Editing a nanobody against a YafQ family toxin

The target is a YafQ family toxin of a type II toxin-antitoxin system, from a Synergistaceae bacterium.

Target sequence: MRSVRQTRQTAAFKRDFKREIKRASRHILKERLWGVVAALTMGSPLDPSYRDHPLGGNWRGHRECHIAPDLLLLYYLSEDALTLVRLGSHAELFGL

Starting nanobody, numbered sequentially along the chain: EVQLVESGGGLVQAGGSLRLSCVASGIGANLDLMAWYRQPPGNERDWVATIIDDFTFYADSVKGRFTVSRDNAKNTLYLQMNSLEPEDTATYYCWDTERAIWGQGTLVTVSS

A model of the two together, with the target as the first chain:
């Protein structure tokens, strides 16, 4: 049986998720988010359209993927867990 | 320790319906982030649905036919399965995503 990672959420992600699910883009989020999360927990490859890639600098060890063109999921993946770190636009996550 | 026990599986004809239950027990049990997976005969487990707080998410193959819900007073997660197809034949598992705990599974067989 393939191992499925546990999923953890940061406090920031929980706030981000509640904000994003109330926006006009909520349909894209509902359509795609948990499919992406499920794939990551099972170690399955993501469709190239999600542009999943590692981050550098202050975010070393983290990854991002594009749920939509300007809706980013930031996450950290370890052997036994997937941690959902942030969810939002580039401006919201990196804008300072 | 949290334990999960599924029930409600059985044999049903195509087009039929079943409701699966997953009862959570033990200290610290909660249903805030739960999922259903299924394992078709001879295949790996596939994701079916997730519930996080009051929001639900579904795999494309089950959208519009399956509904996940929960009753926190009974510590029970449900999967209502309608319009069943032979391809839905599988052992269904509930999964506590944050605690990495599987139930034992309940078998659903859909005959044509």
């Amino acid at each position: 049986m393939r191992s499925v990672r546990q999923t953890r959420q940061t406090a920031a992600f929980k706030r981000d998720f509640k904000r994003e699910i109330k926006r006009a883009s909520r349909h894209i989020l509902k359509e795609r988010l948990w499919g992406v999360v499920a794939a990551l927990t099972m170690g399955s490859p993501l469709d190239p359209s999600y542009r999943d890639h590692p981050l550098g600098g202050n975010w070393r060890g983290h990854r991002e993927c594009h749920i939509a063109p300007d809706l980013l999921l930031l996450y950290y993946l370890s052997e036994d867990a997937l941690t959902l770190v942030r969810l939002g636009s580039h401006a919201e996550l990196f804008g300072l | 320790e949290v334990q999960l026990v599924e029930s409600g599986g059985g044999l049903v004809q195509a087009g039929g319906s079943l409701r699966l239950s997953c009862v959570a027990s033990g200290i610290g049990a909660n249903l805030d982030l739960m999922a259903w997976y299924r394992q078709p005969p001879g295949n790996e487990r596939d994701w079916v649905a997730t519930i996080i707080d009051d929001f639900t998410f579904y795999a494309d193959s089950v959208k519009g036919r399956f509904t996940v819900s929960r009753d926190n007073a009974k510590n029970t997660l449900y999967l209502q399965m309608n319009s069943l197809e032979p391809e839905d034949t599988a052992t269904y598992y509930c999964w506590d995503t944050e605690r990495a705990i599987w139930g034992q599974g309940t078998l659903v067989t859909v005959s044509s």

All structures and binding effects here are computed rather than measured, and may be mistaken.

What do the edits Leu33 to Asn, Ile52 to Tyr and Arg99 to Lys do to binding? Result: predicted binding becomes stronger, and this becomes the working design. In CDR2, Tyr52 keeps isoleucine's contacts with target Phe17 and Trp34 and adds a hydrogen bond to target Gln9. Asn33 in CDR1 only grazes Trp34, Lys99 in CDR3 has no lasting contact, and binder Thr50 loses its hydrogen bond to Trp34. Tyrosine is a plausible source of the gain, but the edits come together.

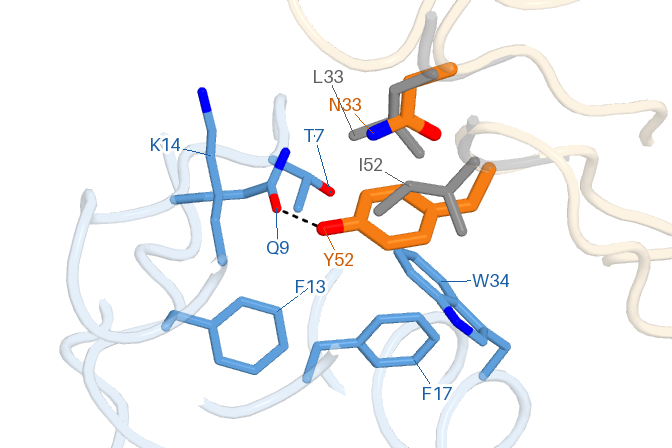
Ile52 to Tyr and Leu33 to Asn near target Gln9, Phe17 and Trp34, with old side chains gray, new ones orange and target residues blue. These views use one predicted model apiece and draw its polar contacts as dashes; the description keeps to bonds found in a majority of the models.

Is Glu98 to Asp tolerated? Result: no, predicted affinity drops sharply. This CDR3 residue keeps its backbone hydrogen bond to target Gln6 but loses the bond to Gln9, probably because aspartate is one carbon shorter. Binder Asp60 also ends up near the like charge of target Glu31.

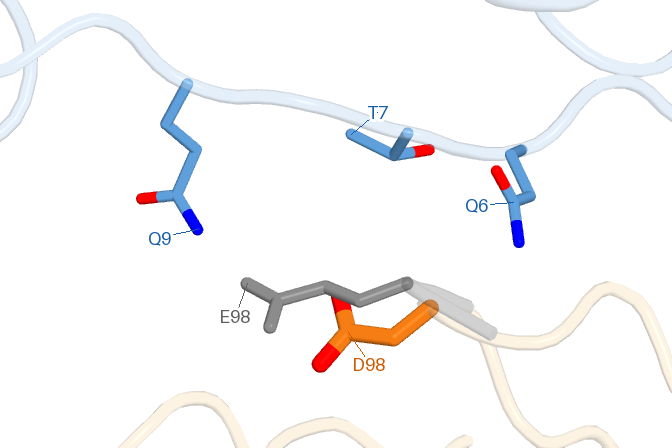
Glu98 to Asp beside target Gln6, Thr7 and Gln9.

What would you expect from Thr97 to Asn? Result: expect stronger binding, and the edit joins the working design. Either residue pairs its backbone with that of Thr7, on a target strand. The visible change is elsewhere, as binder Thr50 regains its hydrogen bond to target Trp34, so asparagine may help the nanobody settle as a whole.

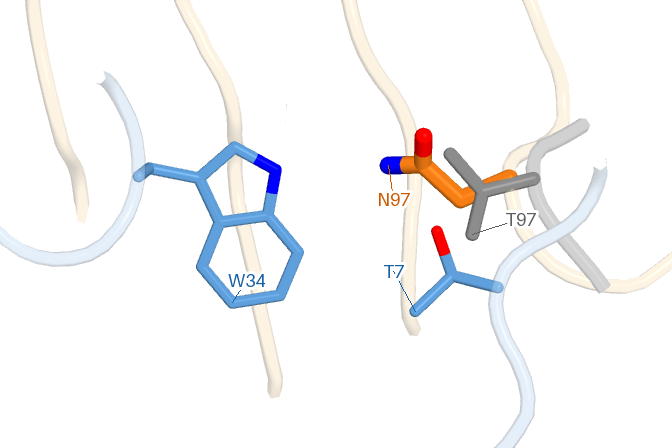
Thr97 to Asn with target Thr7 and Trp34.

Does combining Thr50 to Trp, Tyr52 to Asn and Phe55 to Leu raise binding? Result: it doesn't; predicted binding is far lower. In CDR2, Leu55 still meets target Phe17 and Ile21, but Trp50 touches target Trp34 without a hydrogen bond, and Asn52 only brushes Gln9 and Trp34. CDR3 also loses its bonds to target Thr7 and Gln9. No single edit can be blamed.

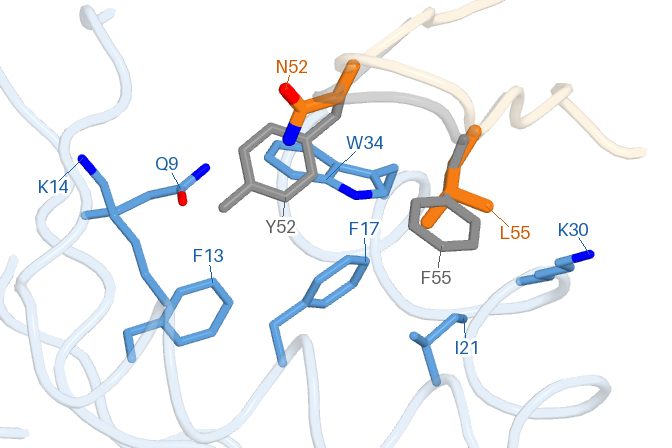
Tyr52 to Asn and Phe55 to Leu near target Gln9, Phe17, Ile21 and Trp34.

What happens to affinity with Tyr52 to His? Result: modelled affinity falls steeply. Histidine still hydrogen bonds to target Gln9 and touches Phe17 and Trp34, but no longer lies against Gln9. Binder Thr50 and Glu98 lose their bonds to Trp34 and Gln9, suggesting that the smaller ring supports its neighbours less well.

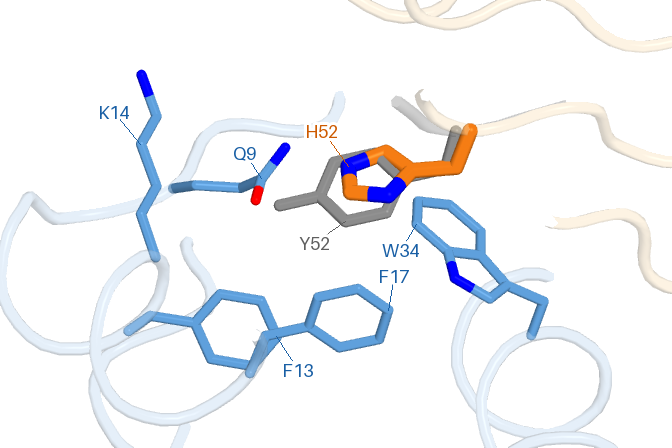
Tyr52 to His among target Gln9, Phe17 and Trp34.

Is binding preserved with Asn97 to Gly? Result: no, it is predicted to be reduced. The backbone bond to target Thr7 survives, but binder Tyr37 leaves target Val4 and binder Thr50 loses its bond to target Trp34. Glycine's flexibility may loosen CDR3.

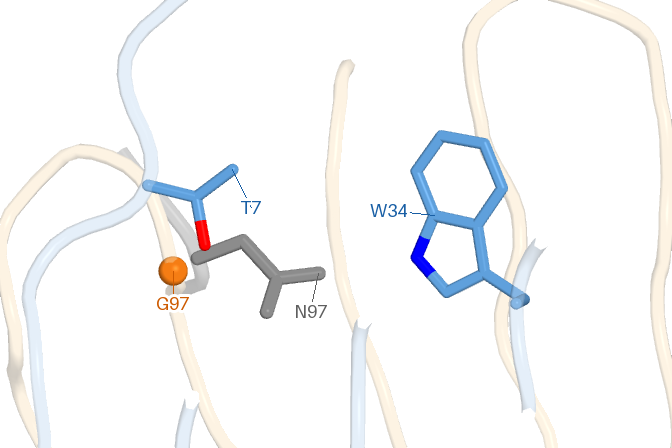
Asn97 to Gly with target Thr7 and Trp34.

What consequence do Thr50 to Leu, Tyr52 to Phe and Phe55 to Trp have? Result: computed binding becomes much weaker. All three positions touch the same target residues as before, but removing the hydroxyls at 50 and 52 removes the hydrogen bonds to Trp34 and Gln9. Nonpolar contact alone seems insufficient, though the bulk of Trp55 could also be responsible.

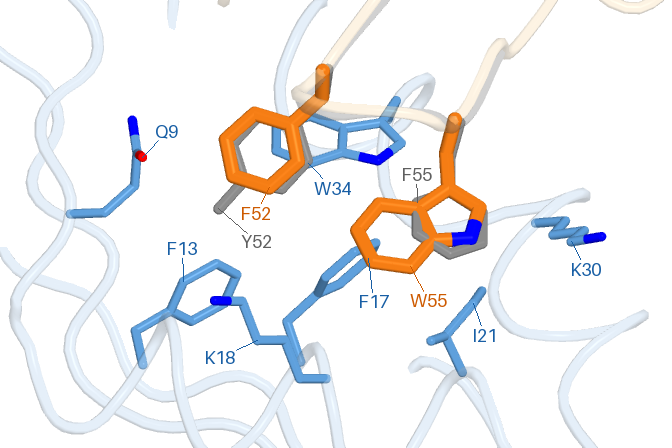
Tyr52 to Phe and Phe55 to Trp near target Gln9, Phe17, Ile21 and Trp34.

Is Thr56 to Ser tolerated? Result: yes, with predicted affinity about unchanged. Neither side chain at this CDR2 position keeps in touch with the target, so the lost methyl group probably matters little. The working design retains Thr56.

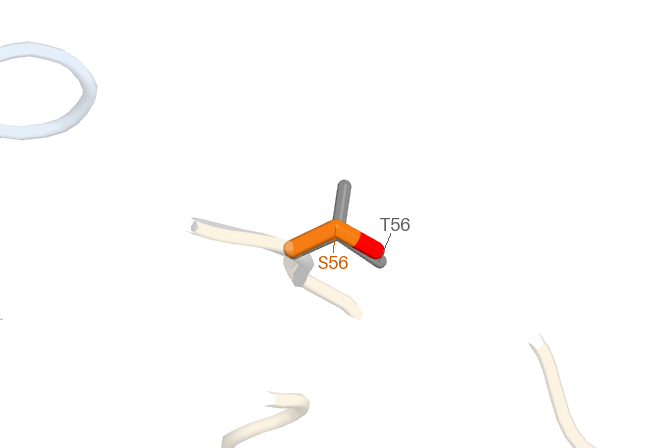
Thr56 to Ser, with no target residue close enough to draw.

What would you expect from Asn33 to Tyr, Tyr52 to Thr and Trp95 to Gln? Result: expect much weaker binding. In the working design, Asn33 touches target Trp34, Tyr52 spans Gln9, Phe17 and Trp34, and Trp95 in CDR3 covers target Val4. The variant cannot be placed reliably, so its contacts are unknown, but giving up aromatic rings at separate parts of the interface is a plausible cost.

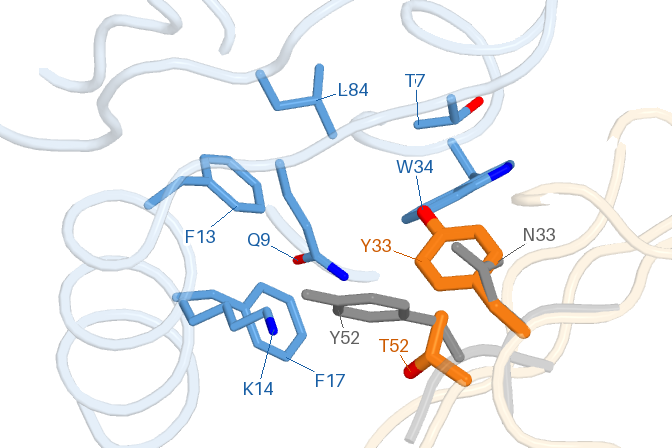
Tyr52 to Thr and Asn33 to Tyr, laid onto the earlier design's pose near target Gln9, Phe17 and Trp34.

Does Asn97 to Lys raise binding? Result: it doesn't; it greatly lowers predicted binding. The backbone still pairs with target Thr7, while binder Thr50 again loses its bond to target Trp34. The side chain at 97 appears to matter, although these contacts don't explain so large a drop.

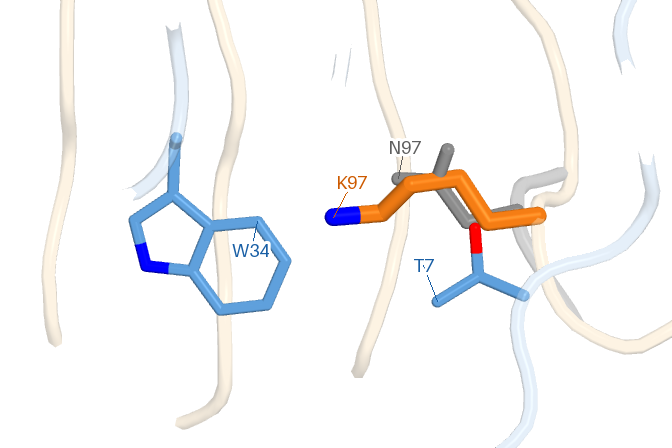
Asn97 to Lys with target Thr7 and Trp34.

What happens to affinity with Phe55 to Leu, Phe57 to Leu and Ala100 to Gly? Result: predicted affinity falls a long way. Before the edits, Phe55 rests on target Phe17 and Ile21, Phe57 on Phe17, Lys30 and Trp34, and Ala100 on Gln6. Afterwards the binding position is uncertain. Shrinking all three may remove too much contact surface, but their shares cannot be separated.

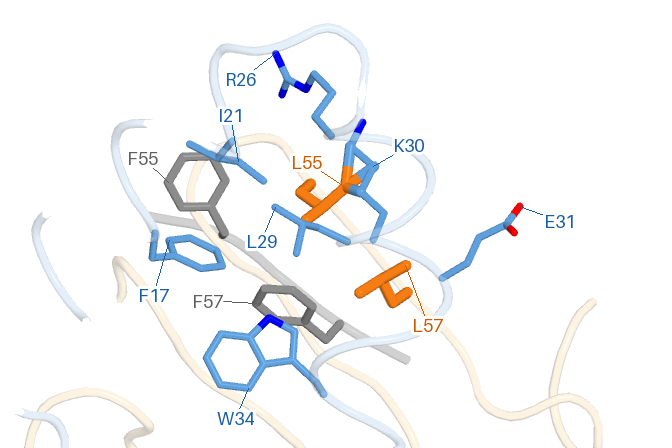
Phe57 to Leu and Phe55 to Leu near target Phe17, Ile21, Lys30 and Trp34.

Is binding preserved with Tyr52 to Ala, Phe55 to Asp and Asn97 to Arg? Result: no, modelled binding is greatly reduced. No dependable arrangement emerges. Judging from the old contacts, alanine would leave a gap beside target Phe17 and Trp34, aspartate would bring charge to nonpolar Phe17 and Ile21, and arginine would add bulk near Thr7.

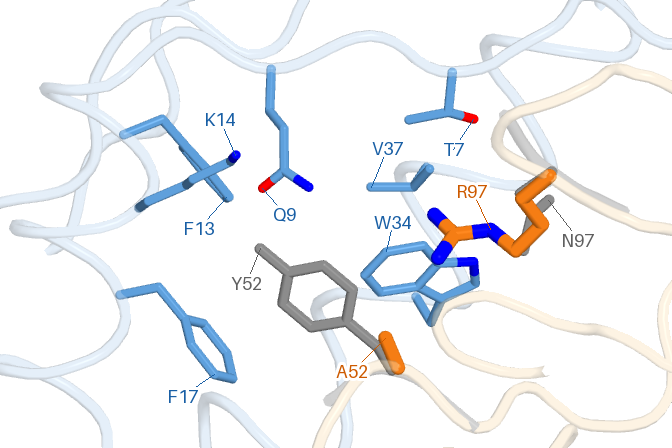
Tyr52 to Ala and Asn97 to Arg, laid onto the earlier design's pose near target Thr7, Gln9, Phe17 and Trp34.

What does Trp95 to Pro do to binding? Result: predicted binding becomes weaker. Proline gives up tryptophan's contact with target Val4, binder Tyr37 loses Val4 too, and the bond from binder Thr50 to target Trp34 disappears. The broad ring probably helps enclose the valine, and proline may also distort the base of CDR3.

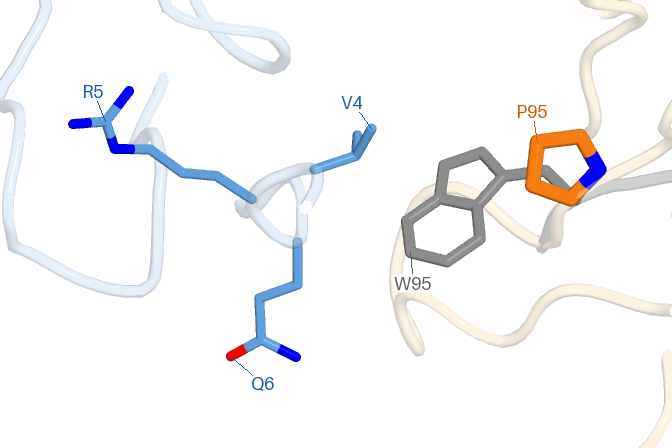
Trp95 to Pro beside target Val4, Arg5 and Gln6.

Is Thr50 to Lys tolerated? Result: no, much of the predicted affinity is lost. Lysine touches target Trp34 without hydrogen bonding to it. CDR3 rearranges too: binder Asn97 trades its backbone pairing with target Thr7 for other bonds to Gln6 and Thr7, while binder Glu98 and Ala100 let go of Gln9 and Gln6 respectively. A long, charged side chain seems to fit poorly here.

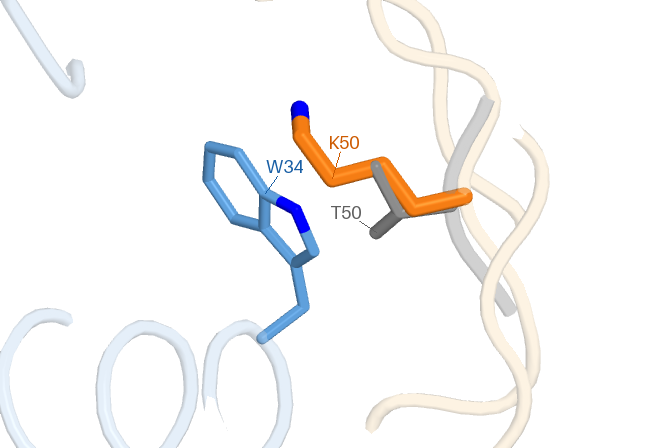
Thr50 to Lys beside target Trp34.

What would you expect from Tyr52 to Ile? Result: expect far weaker binding. The variant has no trustworthy placement, even though isoleucine is the starting residue. It offers neither a ring for target Phe17 and Trp34 nor a hydroxyl for Gln9, which suggests that the working design depends on tyrosine.

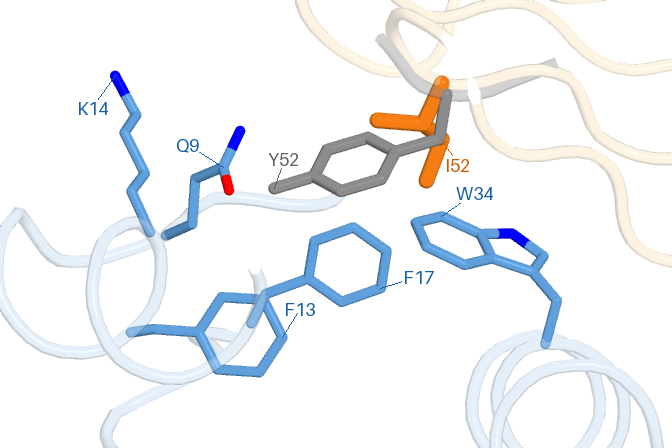
Tyr52 to Ile, laid onto the earlier design's pose near target Gln9, Phe17 and Trp34.

Does Phe55 to Val raise binding? Result: it does in the prediction, and Val55 enters the working design. Valine keeps the contacts with target Phe17 and Ile21 and adds Lys30. Binder Tyr52 now reaches target Phe13 and binder Phe57 reaches target Leu33, although binder Tyr37 loses target Met42. The compact side chain may let CDR2 sit closer to the target's helices.

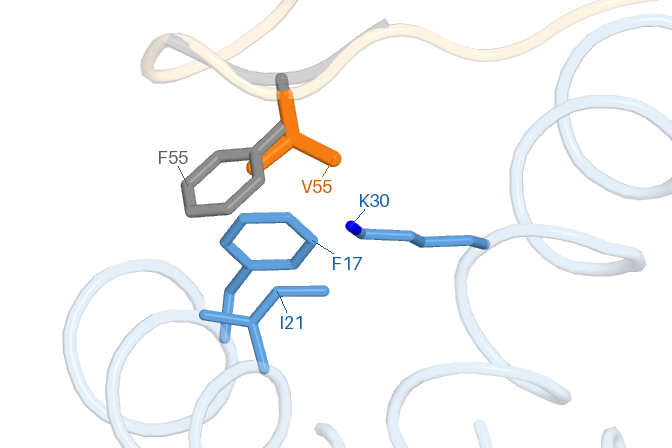
Phe55 to Val among target Phe17, Ile21 and Lys30.

What happens to affinity with Asn33 to Ala, Asp53 to Gly and Val55 to Phe? Result: computed affinity falls sharply. Ala33 no longer holds on to target Trp34, and Gly53 forfeits aspartate's contact with target Phe17 and its salt bridge to Lys18. Phe55 loses target Lys30, while binder Tyr52 and Phe57 both leave Phe17. Undoing the valine probably costs something, but the other edits may contribute too.

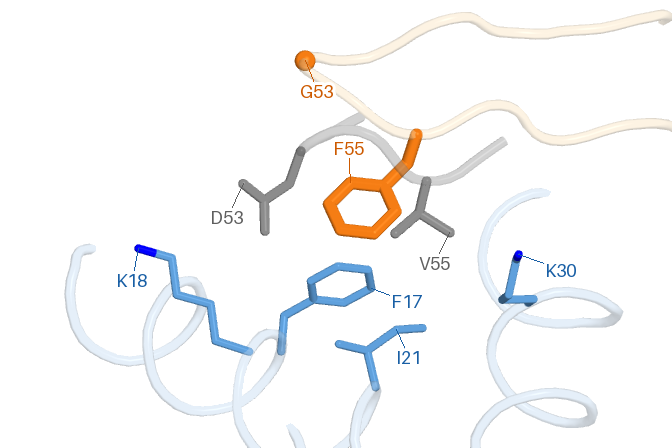
Val55 to Phe and Asp53 to Gly near target Phe17, Lys18, Ile21 and Lys30.

The best design overall carries Leu33 to Asn, Ile52 to Tyr, Phe55 to Val, Thr97 to Asn and Arg99 to Lys. It is predicted to bind far better than the start, with a confidently modelled interface.

Final sequence: EVQLVESGGGLVQAGGSLRLSCVASGIGANLDNMAWYRQPPGNERDWVATIYDDVTFYADSVKGRFTVSRDNAKNTLYLQMNSLEPEDTATYYCWDNEKAIWGQGTLVTVSS

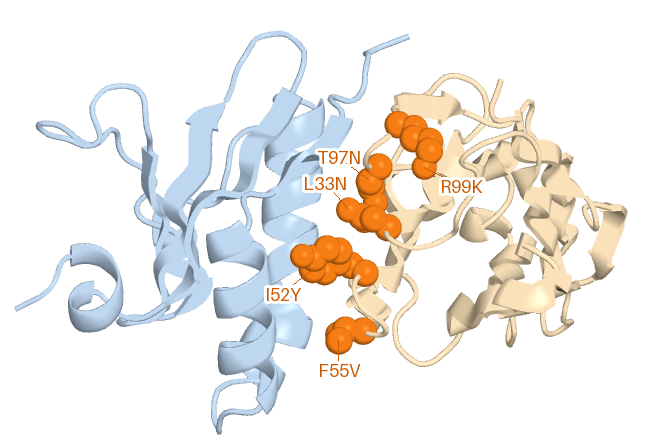
The whole final complex, with the target pale blue, the binder pale orange and side chains that differ from the start as orange spheres.

On the target's helical surface around Phe17 and Trp34, the predictions favor close nonpolar contact combined with well-placed hydrogen bonds. The binder does best with tyrosine at 52, whose hydroxyl reaches target Gln9, a small threonine at 50 bonding to Trp34, and a compact valine at 55 against Phe17 and Ile21. Binder Trp47 and Phe57 add aromatic contact, and binder Asp53 pairs with target Lys18, though none of these three is tested alone.

Along the target's strand, the predictions favor asparagine at binder position 97, pairing its backbone with Thr7, and a glutamate at 98 long enough to reach Gln9. Nearby, target Val4 suits the aromatic cover of binder Tyr37, Trp95 and Trp102. The changes to avoid are smaller side chains at 52 or 98, lysine at 50 or 97, glycine at 97 and proline at 95.